# Side-chain choices in a minibinder against a WYL domain-containing protein

The target was a WYL domain-containing protein from Sphingomonadales, possibly a single domain of it. Its site combined a largely hydrophobic patch, formed by an N-terminal helix and nearby strands, with a strand edge and loops near the C-terminus.

Target sequence: MTAPTMFFEAIALQKCLMATYNKMVVKLAPHILYTRHDEMFIDAVTIERDGRPPRELKLGTFKLAGLNDVSLIEEKFEAMHGLYDQADSKYKGVTLFAVEPESAAA

Starting minibinder, 92 residues: MKKVKKALKINLKDSGIKLFALLDKEKGSNLVVDFDEEFETPKTVKEFKELKKKYKSMMFEAKNKKELVKFIRLMFGDVEIEVEDVELEEDN

This is the structural model for those sequences.
């Protein structure tokens, strides 16, 4: 499975990813995969950094080319719509795949 | 007269991944992903909504079919891709 395929599957199935970023091992909850100027990015919440939870959860932007040793793990996450805003203007006009918005009552 | 929505059925050969993408400029486009088994191609918007409940789905946006295919190529690399245009009937 190629690294881009793992990002796609992680978003579709809401599974966490492990990767190395800036010499740190991170566990990520990826919410949206998109391109800018032919480069691929994910916006993800960092769940752990070097095995420890961060002081606060927030949505970060990661260039896929900067993530090394990527692996898909079985740990699942719930989409964090308080941190990820699908309507953010940064996502307008880009090609993207993202977690589903929280559904209204049926 | 019937109303239709445009969709794409995408088969990523060799990987076993099947994608069905409903194209909707006003409400955003939806993609259903199947990693394990073939799904029946929906013929109506109602059938597509049932497919979304059964399988995992995700939101996608792309300017057009060409841009969507380009993005899939960037994600999946050299895998052979088959794309079929599909029309879904919508209730009046």
């Amino acid at each position: 499975m190629t690294a881009p395929t793992m990002f796609f599957e992680a978003i579709a199935l809401q599974k966490c990813l492990m990767a190395t970023y800036n010499k740190m091992v991170v566990k990520l909850a990826p919410h949206i995969l998109y391109t800018r100027h032919d480069e691929m990015f994910i916006d993800a919440v960092t769940i752990e950094r070097d095995g420890r939870p961060p002081r606060e959860l927030k949505l970060g932007t990661f260039k896929l080319a900067g993530l090394n040793d990527v692996s898909l793990i079985e740990e699942k996450f719930e989409a964090m719509h308080g941190l990820y805003d699908q309507a953010d203007s940064k996502y307008k006009g880009v090609t993207l795949f993202a977690v589903e918005p929280e559904s209204a009552a049926a | 007269m019937k109303k239709v929505k445009k969709a794409l059925k995408i088969n990523l050969k060799d990987s076993g991944i099947k994608l069905f993408a409903l194209l909707d400029k006003e409400k955003g486009s939806n993609l259903v992903v199947d990693f394990d088994e073939e799904f029946e191609t929906p013929k109506t918007v109602k059938e597509f909504k049932e497919l979304k409940k059964k399988y995992k789905s995700m939101m996608f946006e792309a300017k057009n079919k060409k841009e969507l295919v380009k993005f899939i190529r960037l994600m999946f690399g050299d895998v052979e891709i088959e794309v079929e245009d599909v029309e879904l009937e919508e209730d009046n």

The structures and all effects on binding came from computational prediction, not from measurement. Each step was made on the running best, the top-ranked design up to that point. Edited residues always belong to the binder, and the residues they touched belong to the target.

## The hydrophobic patch and its rim

Step 1 made L19E in the binder's second strand, where leucine had rested against target F8. Predicted affinity fell sharply, and the start remained the running best. The variant could not be placed reliably on the target, probably because burying a carboxylate beside a phenyl ring is costly.

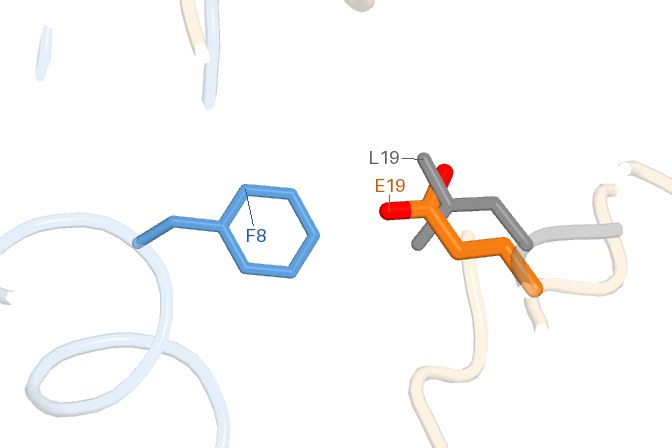
L19E beside target F8, with the old side chain gray, the new one orange and target residues blue. Only one of the repeated predictions is pictured each time, with dashes for its possible hydrogen bonds; the discussion ignores those that don't recur across predictions.

Step 2, M58Y, changed a fourth-strand methionine nestled among target F8, I11, A12 and F97. The variant was expected to be a weaker binder and was dropped. No convincing binding mode emerged, and a rigid, bulky ring may not have fitted where the flexible chain had.

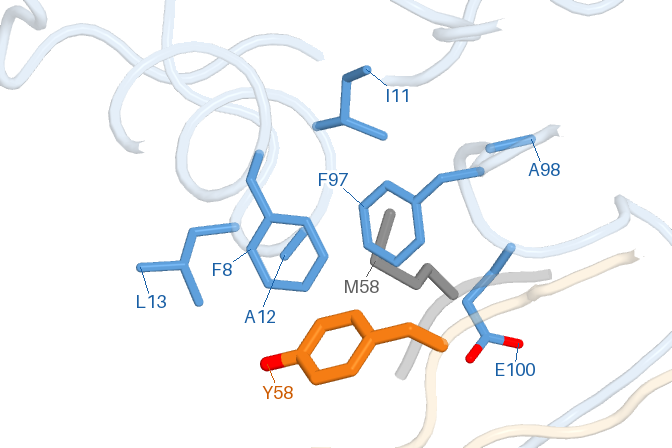
M58Y among target F8, I11, A12 and F97.

In step 3, K56P replaced a loop lysine lying against target A12 and L13. Predicted affinity rose, making this the running best. Proline touched the same pair, while binder N30 gained a hydrogen bond to target E100. It plausibly stiffened the loop and suited these nonpolar partners better than a charged residue.

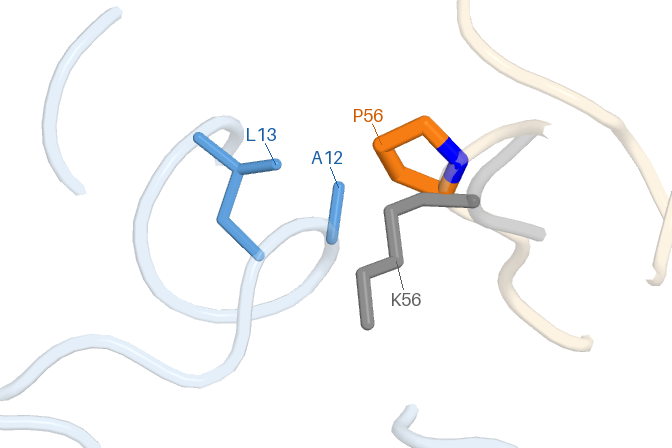
K56P next to target A12 and L13.

Step 4 combined two loop edits, F35M+E61V. F35 had covered target E9, A12 and L13, and E61 had leaned on target L96 and shared a backbone hydrogen bond with it. The predicted effect was neutral, and neither edit was kept. M35 found no lasting partner, V61 preserved both interactions, and binder M59 picked up target E100. A bond between backbones can survive a change of side chain, as it did here.

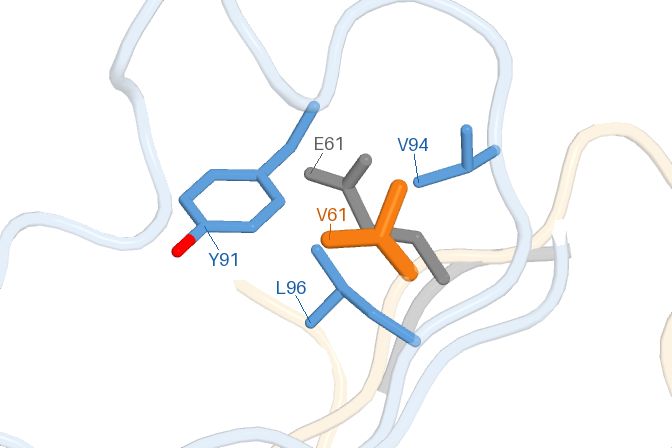
E61V with target Y91, V94 and L96.

Step 5 introduced M75R in the second helix, where methionine had contacted target P4, F8, L33 and M40. It scored far below the running best. The binder adopted a different pose, with R75 against target F97, V99 and E100 and hydrogen-bonded to the A98 backbone. The original nonpolar pocket probably could not accommodate a charge.

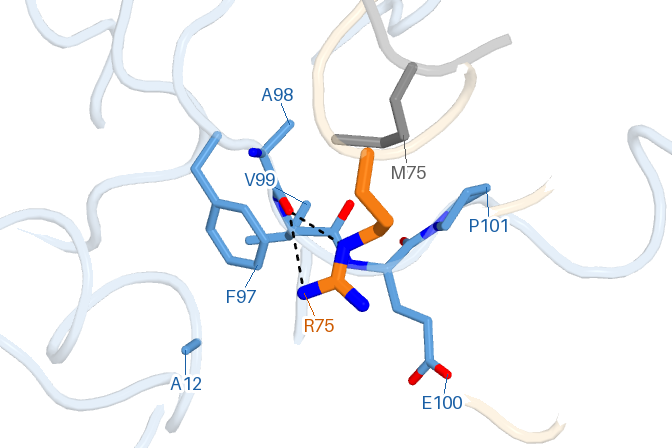
M75R near target F97, A98, V99 and E100, with the old binder laid onto the new pose.

## The strand edge and the second helix

Step 6, A62Q, altered a loop alanine that only grazed target T95. The predicted effect was strongly negative, and the binder's placement became uncertain. So faint a contact did not explain this, though glutamine may have lacked room.

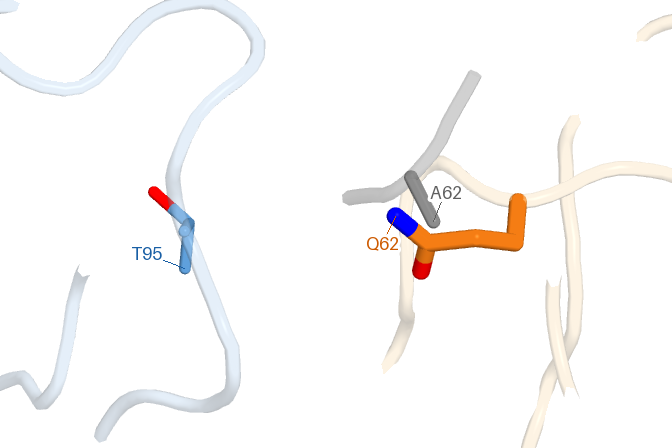
A62Q beside target T95.

Step 7 was M59F+F60W+L74V. In the fourth strand, M59 had paired its backbone with target A98 and touched P101, while F60 lay against target F97. In the second helix, L74 had brushed target T35 and M40. Predicted affinity fell steeply, and no dependable complex was modelled. Two enlarged neighbours might have crowded the strand pairing, but no edit was tested alone.

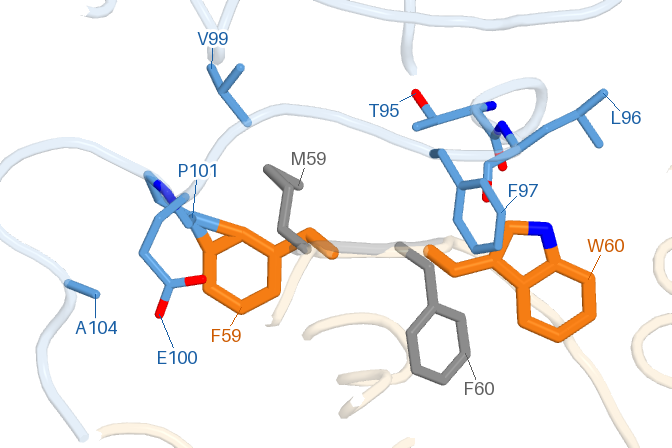
M59F+F60W along target L96, F97 and P101.

Step 8 paired F35Y+L68I, at the loop residue over target E9, A12 and L13 and a second-helix leucine against target F97. The variant was expected to be a much weaker binder. It had no well-defined pose to explain why. The added hydroxyl, a β-branched residue in a helix, or both could have been responsible.

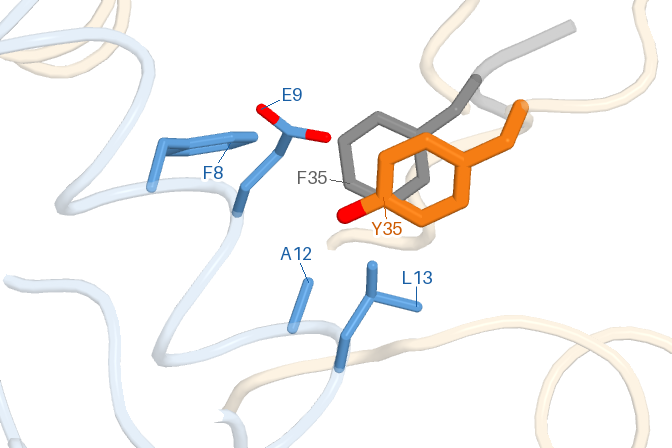
F35Y near target F8, E9, A12 and L13, with the variant laid onto the earlier design's pose.

In step 9, L74Q changed the leucine at the fringe of target T35 and M40. It scored about level with the running best and was not retained. Glutamine skimmed those residues and target D38, suggesting a peripheral position with room for a polar group.

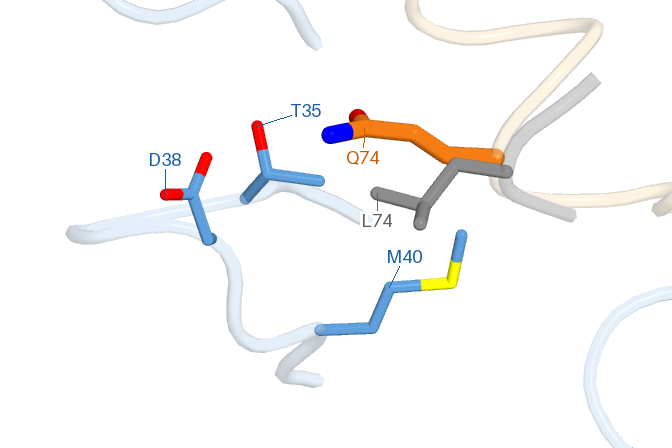
L74Q with target T35, D38 and M40.

## The fourth strand and its neighbours

Step 10 applied S57H+E61S to a running best that still carried only K56P. S57, in the fourth strand, had hydrogen-bonded to target E100, and E61 had paired with target L96. The predicted effect was positive, and both edits were carried forward. H57 lay against E100, S61 kept the backbone bond and packing with L96, and binder N30 lost its bond to E100. Either histidine's broader surface or the removal of a negative charge could have helped.

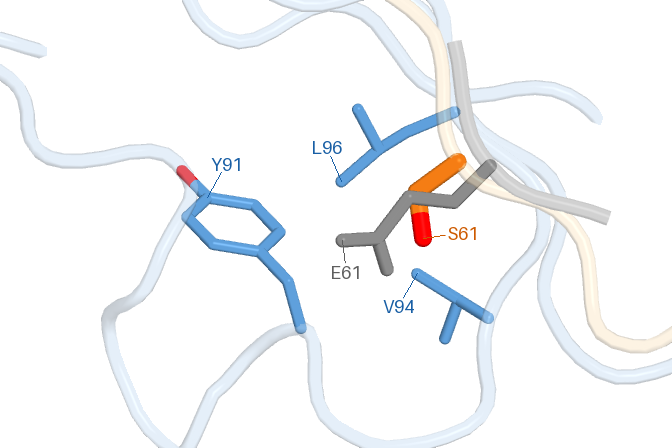
E61S with target Y91, V94 and L96.

Step 11 made H57Y+M58S+K70I. H57 had touched target E100, M58 had sat among target F8, I11, A12 and F97, and K70 in the second helix had formed a salt bridge with target D38. The combination scored far below the running best and could not be positioned with confidence. Loss of the salt bridge, a larger ring at 57 and a hydroxyl in a nonpolar pocket were all possible causes.

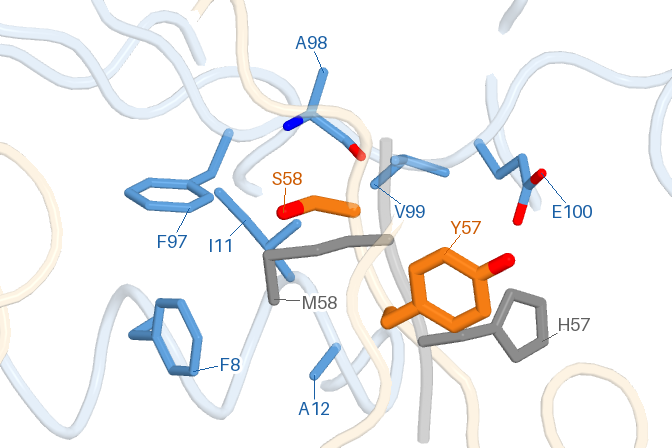
H57Y+M58S near target F8, F97 and E100, with the variant laid onto the earlier design's pose.

Step 12 was N30Y+V33M+H57I. In the third strand, N30 had lightly met target E100 and V33 had contacted target F8, while H57 also adjoined E100. Predicted affinity fell a long way, leaving no trustworthy pose. Extra bulk on the third strand was one possible cause, but it could not be separated from the loss of histidine.

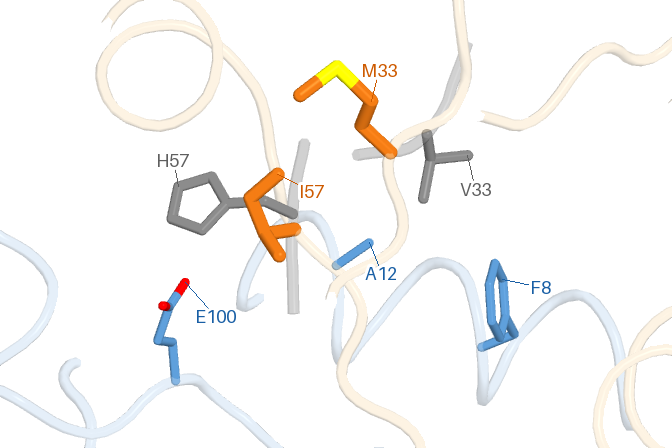
V33M+H57I near target F8, A12 and E100, with the variant laid onto the earlier design's pose.

Step 13, F60S, replaced the ring that had rested on target F97. The variant was expected to be a stronger binder and became the running best. Serine hydrogen-bonded to the backbone of target T95 and L96. Binder I17 and F35 gained contact with target F8, and binder N30 regained its bond to E100. Meanwhile, binder S61 lost its hold on target L96, and binder L68 left F97. A small polar residue apparently let the interface resettle along the target's backbone.

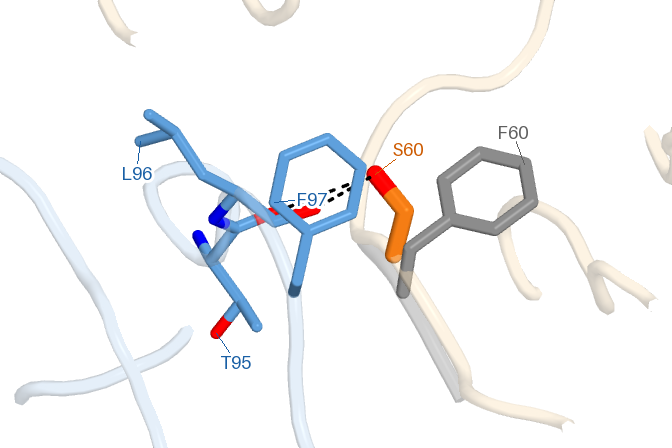
F60S beside target T95, L96 and F97.

In step 14, M59T changed the methionine that paired with the backbone of target A98 and spread over A98, E100 and P101. The predicted effect was large and negative. Threonine kept the pairing and the E100 contact, and added hydrogen bonds to target Q86 and the A98 backbone. However, it lost packing on A98 and P101, and the contacts of binder S60 and S61 shifted. Methionine's long nonpolar reach may have mattered more than the added bonds.

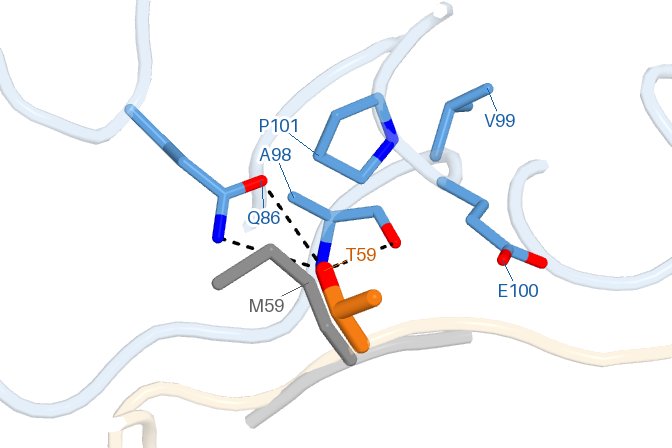
M59T with target Q86, A98, E100 and P101.

Step 15 made P56V at the loop position against target A12 and L13. It scored far below the running best. Valine touched the same pair, and only the contact between binder M59 and target E100 disappeared, so the contacts explained little. Since proline outranked both lysine and valine, its backbone constraint probably counted for more than hydrophobicity.

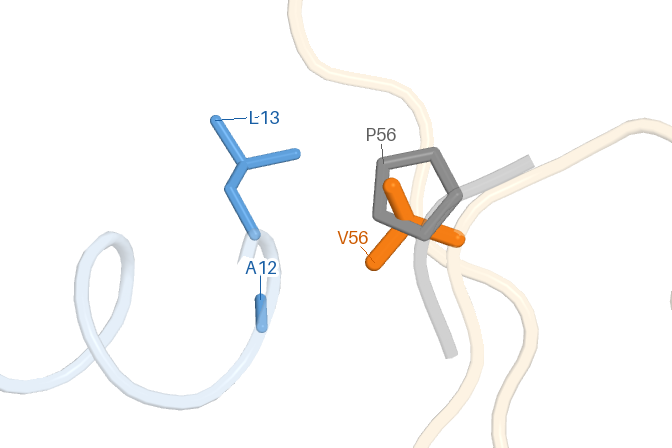
P56V next to target A12 and L13.

## The second helix and the surrounding contacts

Step 16 combined L31Y+F76L. L31 in the third strand had met target F97, and F76, just past the second helix, had met target P4 and F8. Predicted affinity fell heavily. Y31 still reached F97, while L76 touched P4 and T5. Binder I17 lost target F8, and binder H57 gained a hydrogen bond to E100. Tyrosine may have fitted poorly beside F97, although the two edits were not separated.

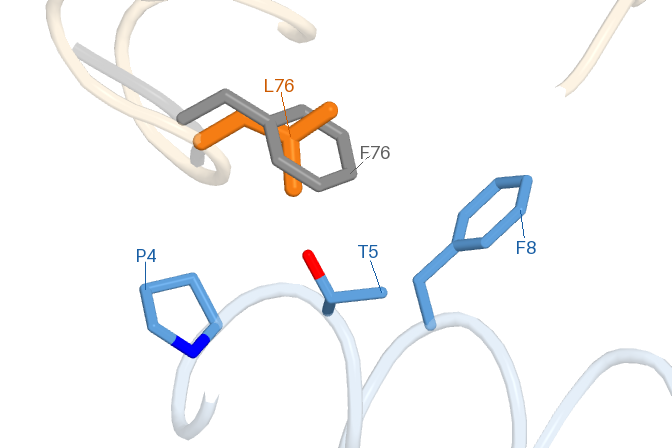
F76L with target P4, T5 and F8.

Step 17, F71L, changed a second-helix ring lying across target V94, T95 and L96. The variant was expected to be a weaker binder and was set aside. Leucine reached only L96, suggesting that it covered this stretch less well than a flat ring.

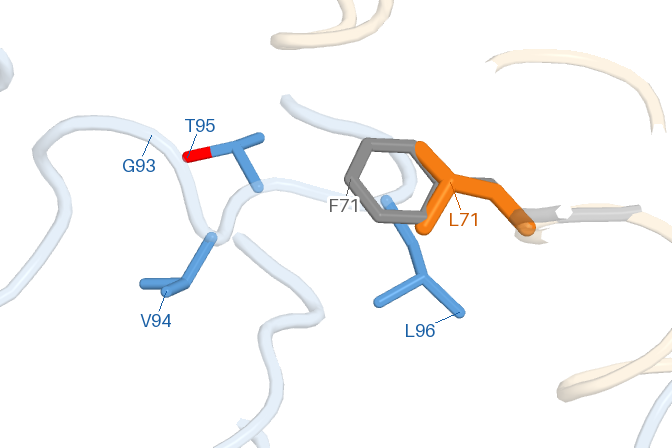
F71L beside target V94, T95 and L96.

Step 18 tried F71H at that same phenylalanine. Predicted affinity was essentially unchanged, so F71 stayed. Histidine touched target L96 and hydrogen-bonded to the T95 backbone, and binder L74 also reached L96. A flat ring with a polar bond seemed able to offset some lost packing.

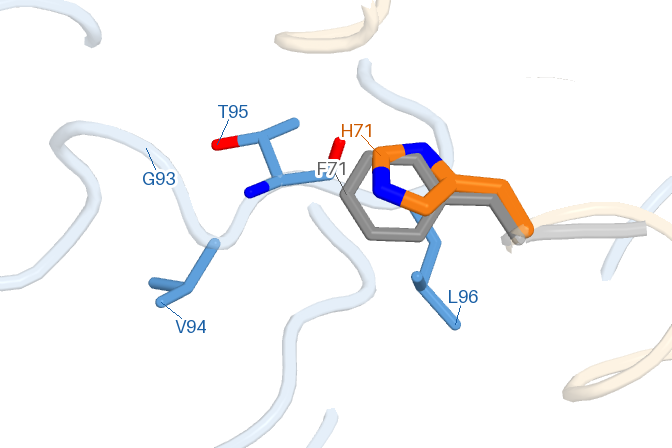
F71H beside target V94, T95 and L96.

Step 19 made N30R+M58G+F76D. N30 had hydrogen-bonded to target E100, M58 had contacted target F8, I11, A12 and F97, and F76 had covered target P4 and F8. The variant scored above the running best and replaced it. R30 lay along E100 and formed a salt bridge with it, while G58 and D76 made only glancing contacts. Binder V33 gained target F97, binder M75 lost it, and binder I17 and L19 lost target F8. The salt bridge, or a closer approach allowed by glycine, may have outweighed the lost packing, but no single edit could be credited.

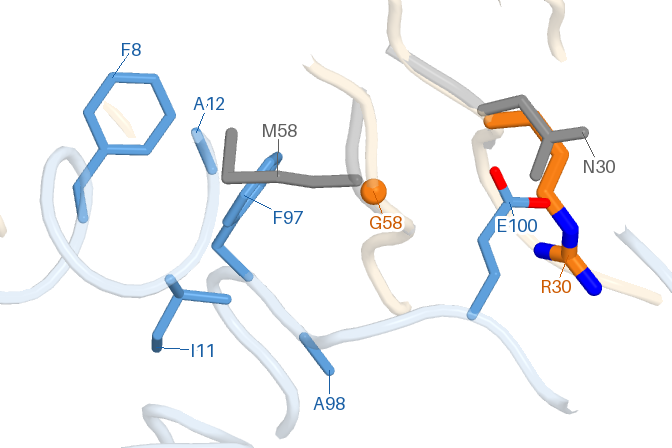
N30R+M58G with target F8, I11, A12, F97 and E100.

## The whole interface

The best design overall came from step 19 and carried N30R+K56P+S57H+M58G+F60S+E61S+F76D. It was expected to be a much stronger binder than the start, and its interface was predicted with confidence.

Final sequence: MKKVKKALKINLKDSGIKLFALLDKEKGSRLVVDFDEEFETPKTVKEFKELKKKYPHGMSSAKNKKELVKFIRLMDGDVEIEVEDVELEEDN

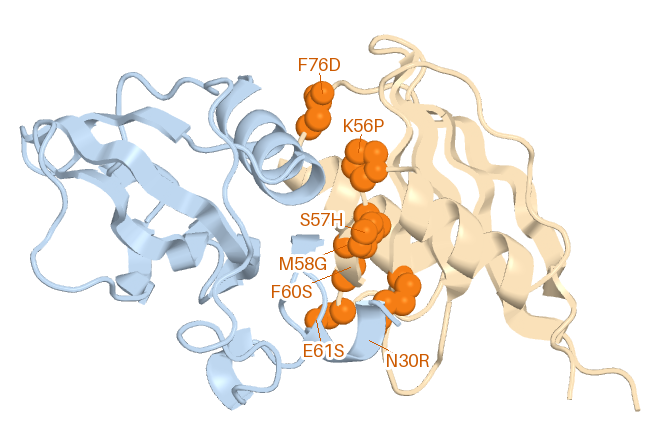
The final complex, with the target pale blue, the binder pale orange and side chains that differ from the start as orange spheres.

Over the target's patch around F8, A12, L13 and F97, the predictions favored nonpolar cover, supplied by binder L31, V33, F35 and M75, with proline at 56. Along target G93 to A98, they favored backbone pairing through binder M59, small hydrogen-bonding residues at 60 and 61, and a flat ring, phenylalanine or histidine, at 71. Around target E100, the preferred design placed binder R30 and K52 in salt bridges, with H57 alongside. Binder R30, H57, G58, S61 and D76 were supported only in combinations.

The predictions argued against glutamate at binder position 19, arginine at 75, tyrosine at 58, glutamine at 62, threonine at 59, valine at 56 and leucine at 71. More broadly, they favored keeping charge out of the centre of the hydrophobic patch and avoiding extra bulk along the paired strand.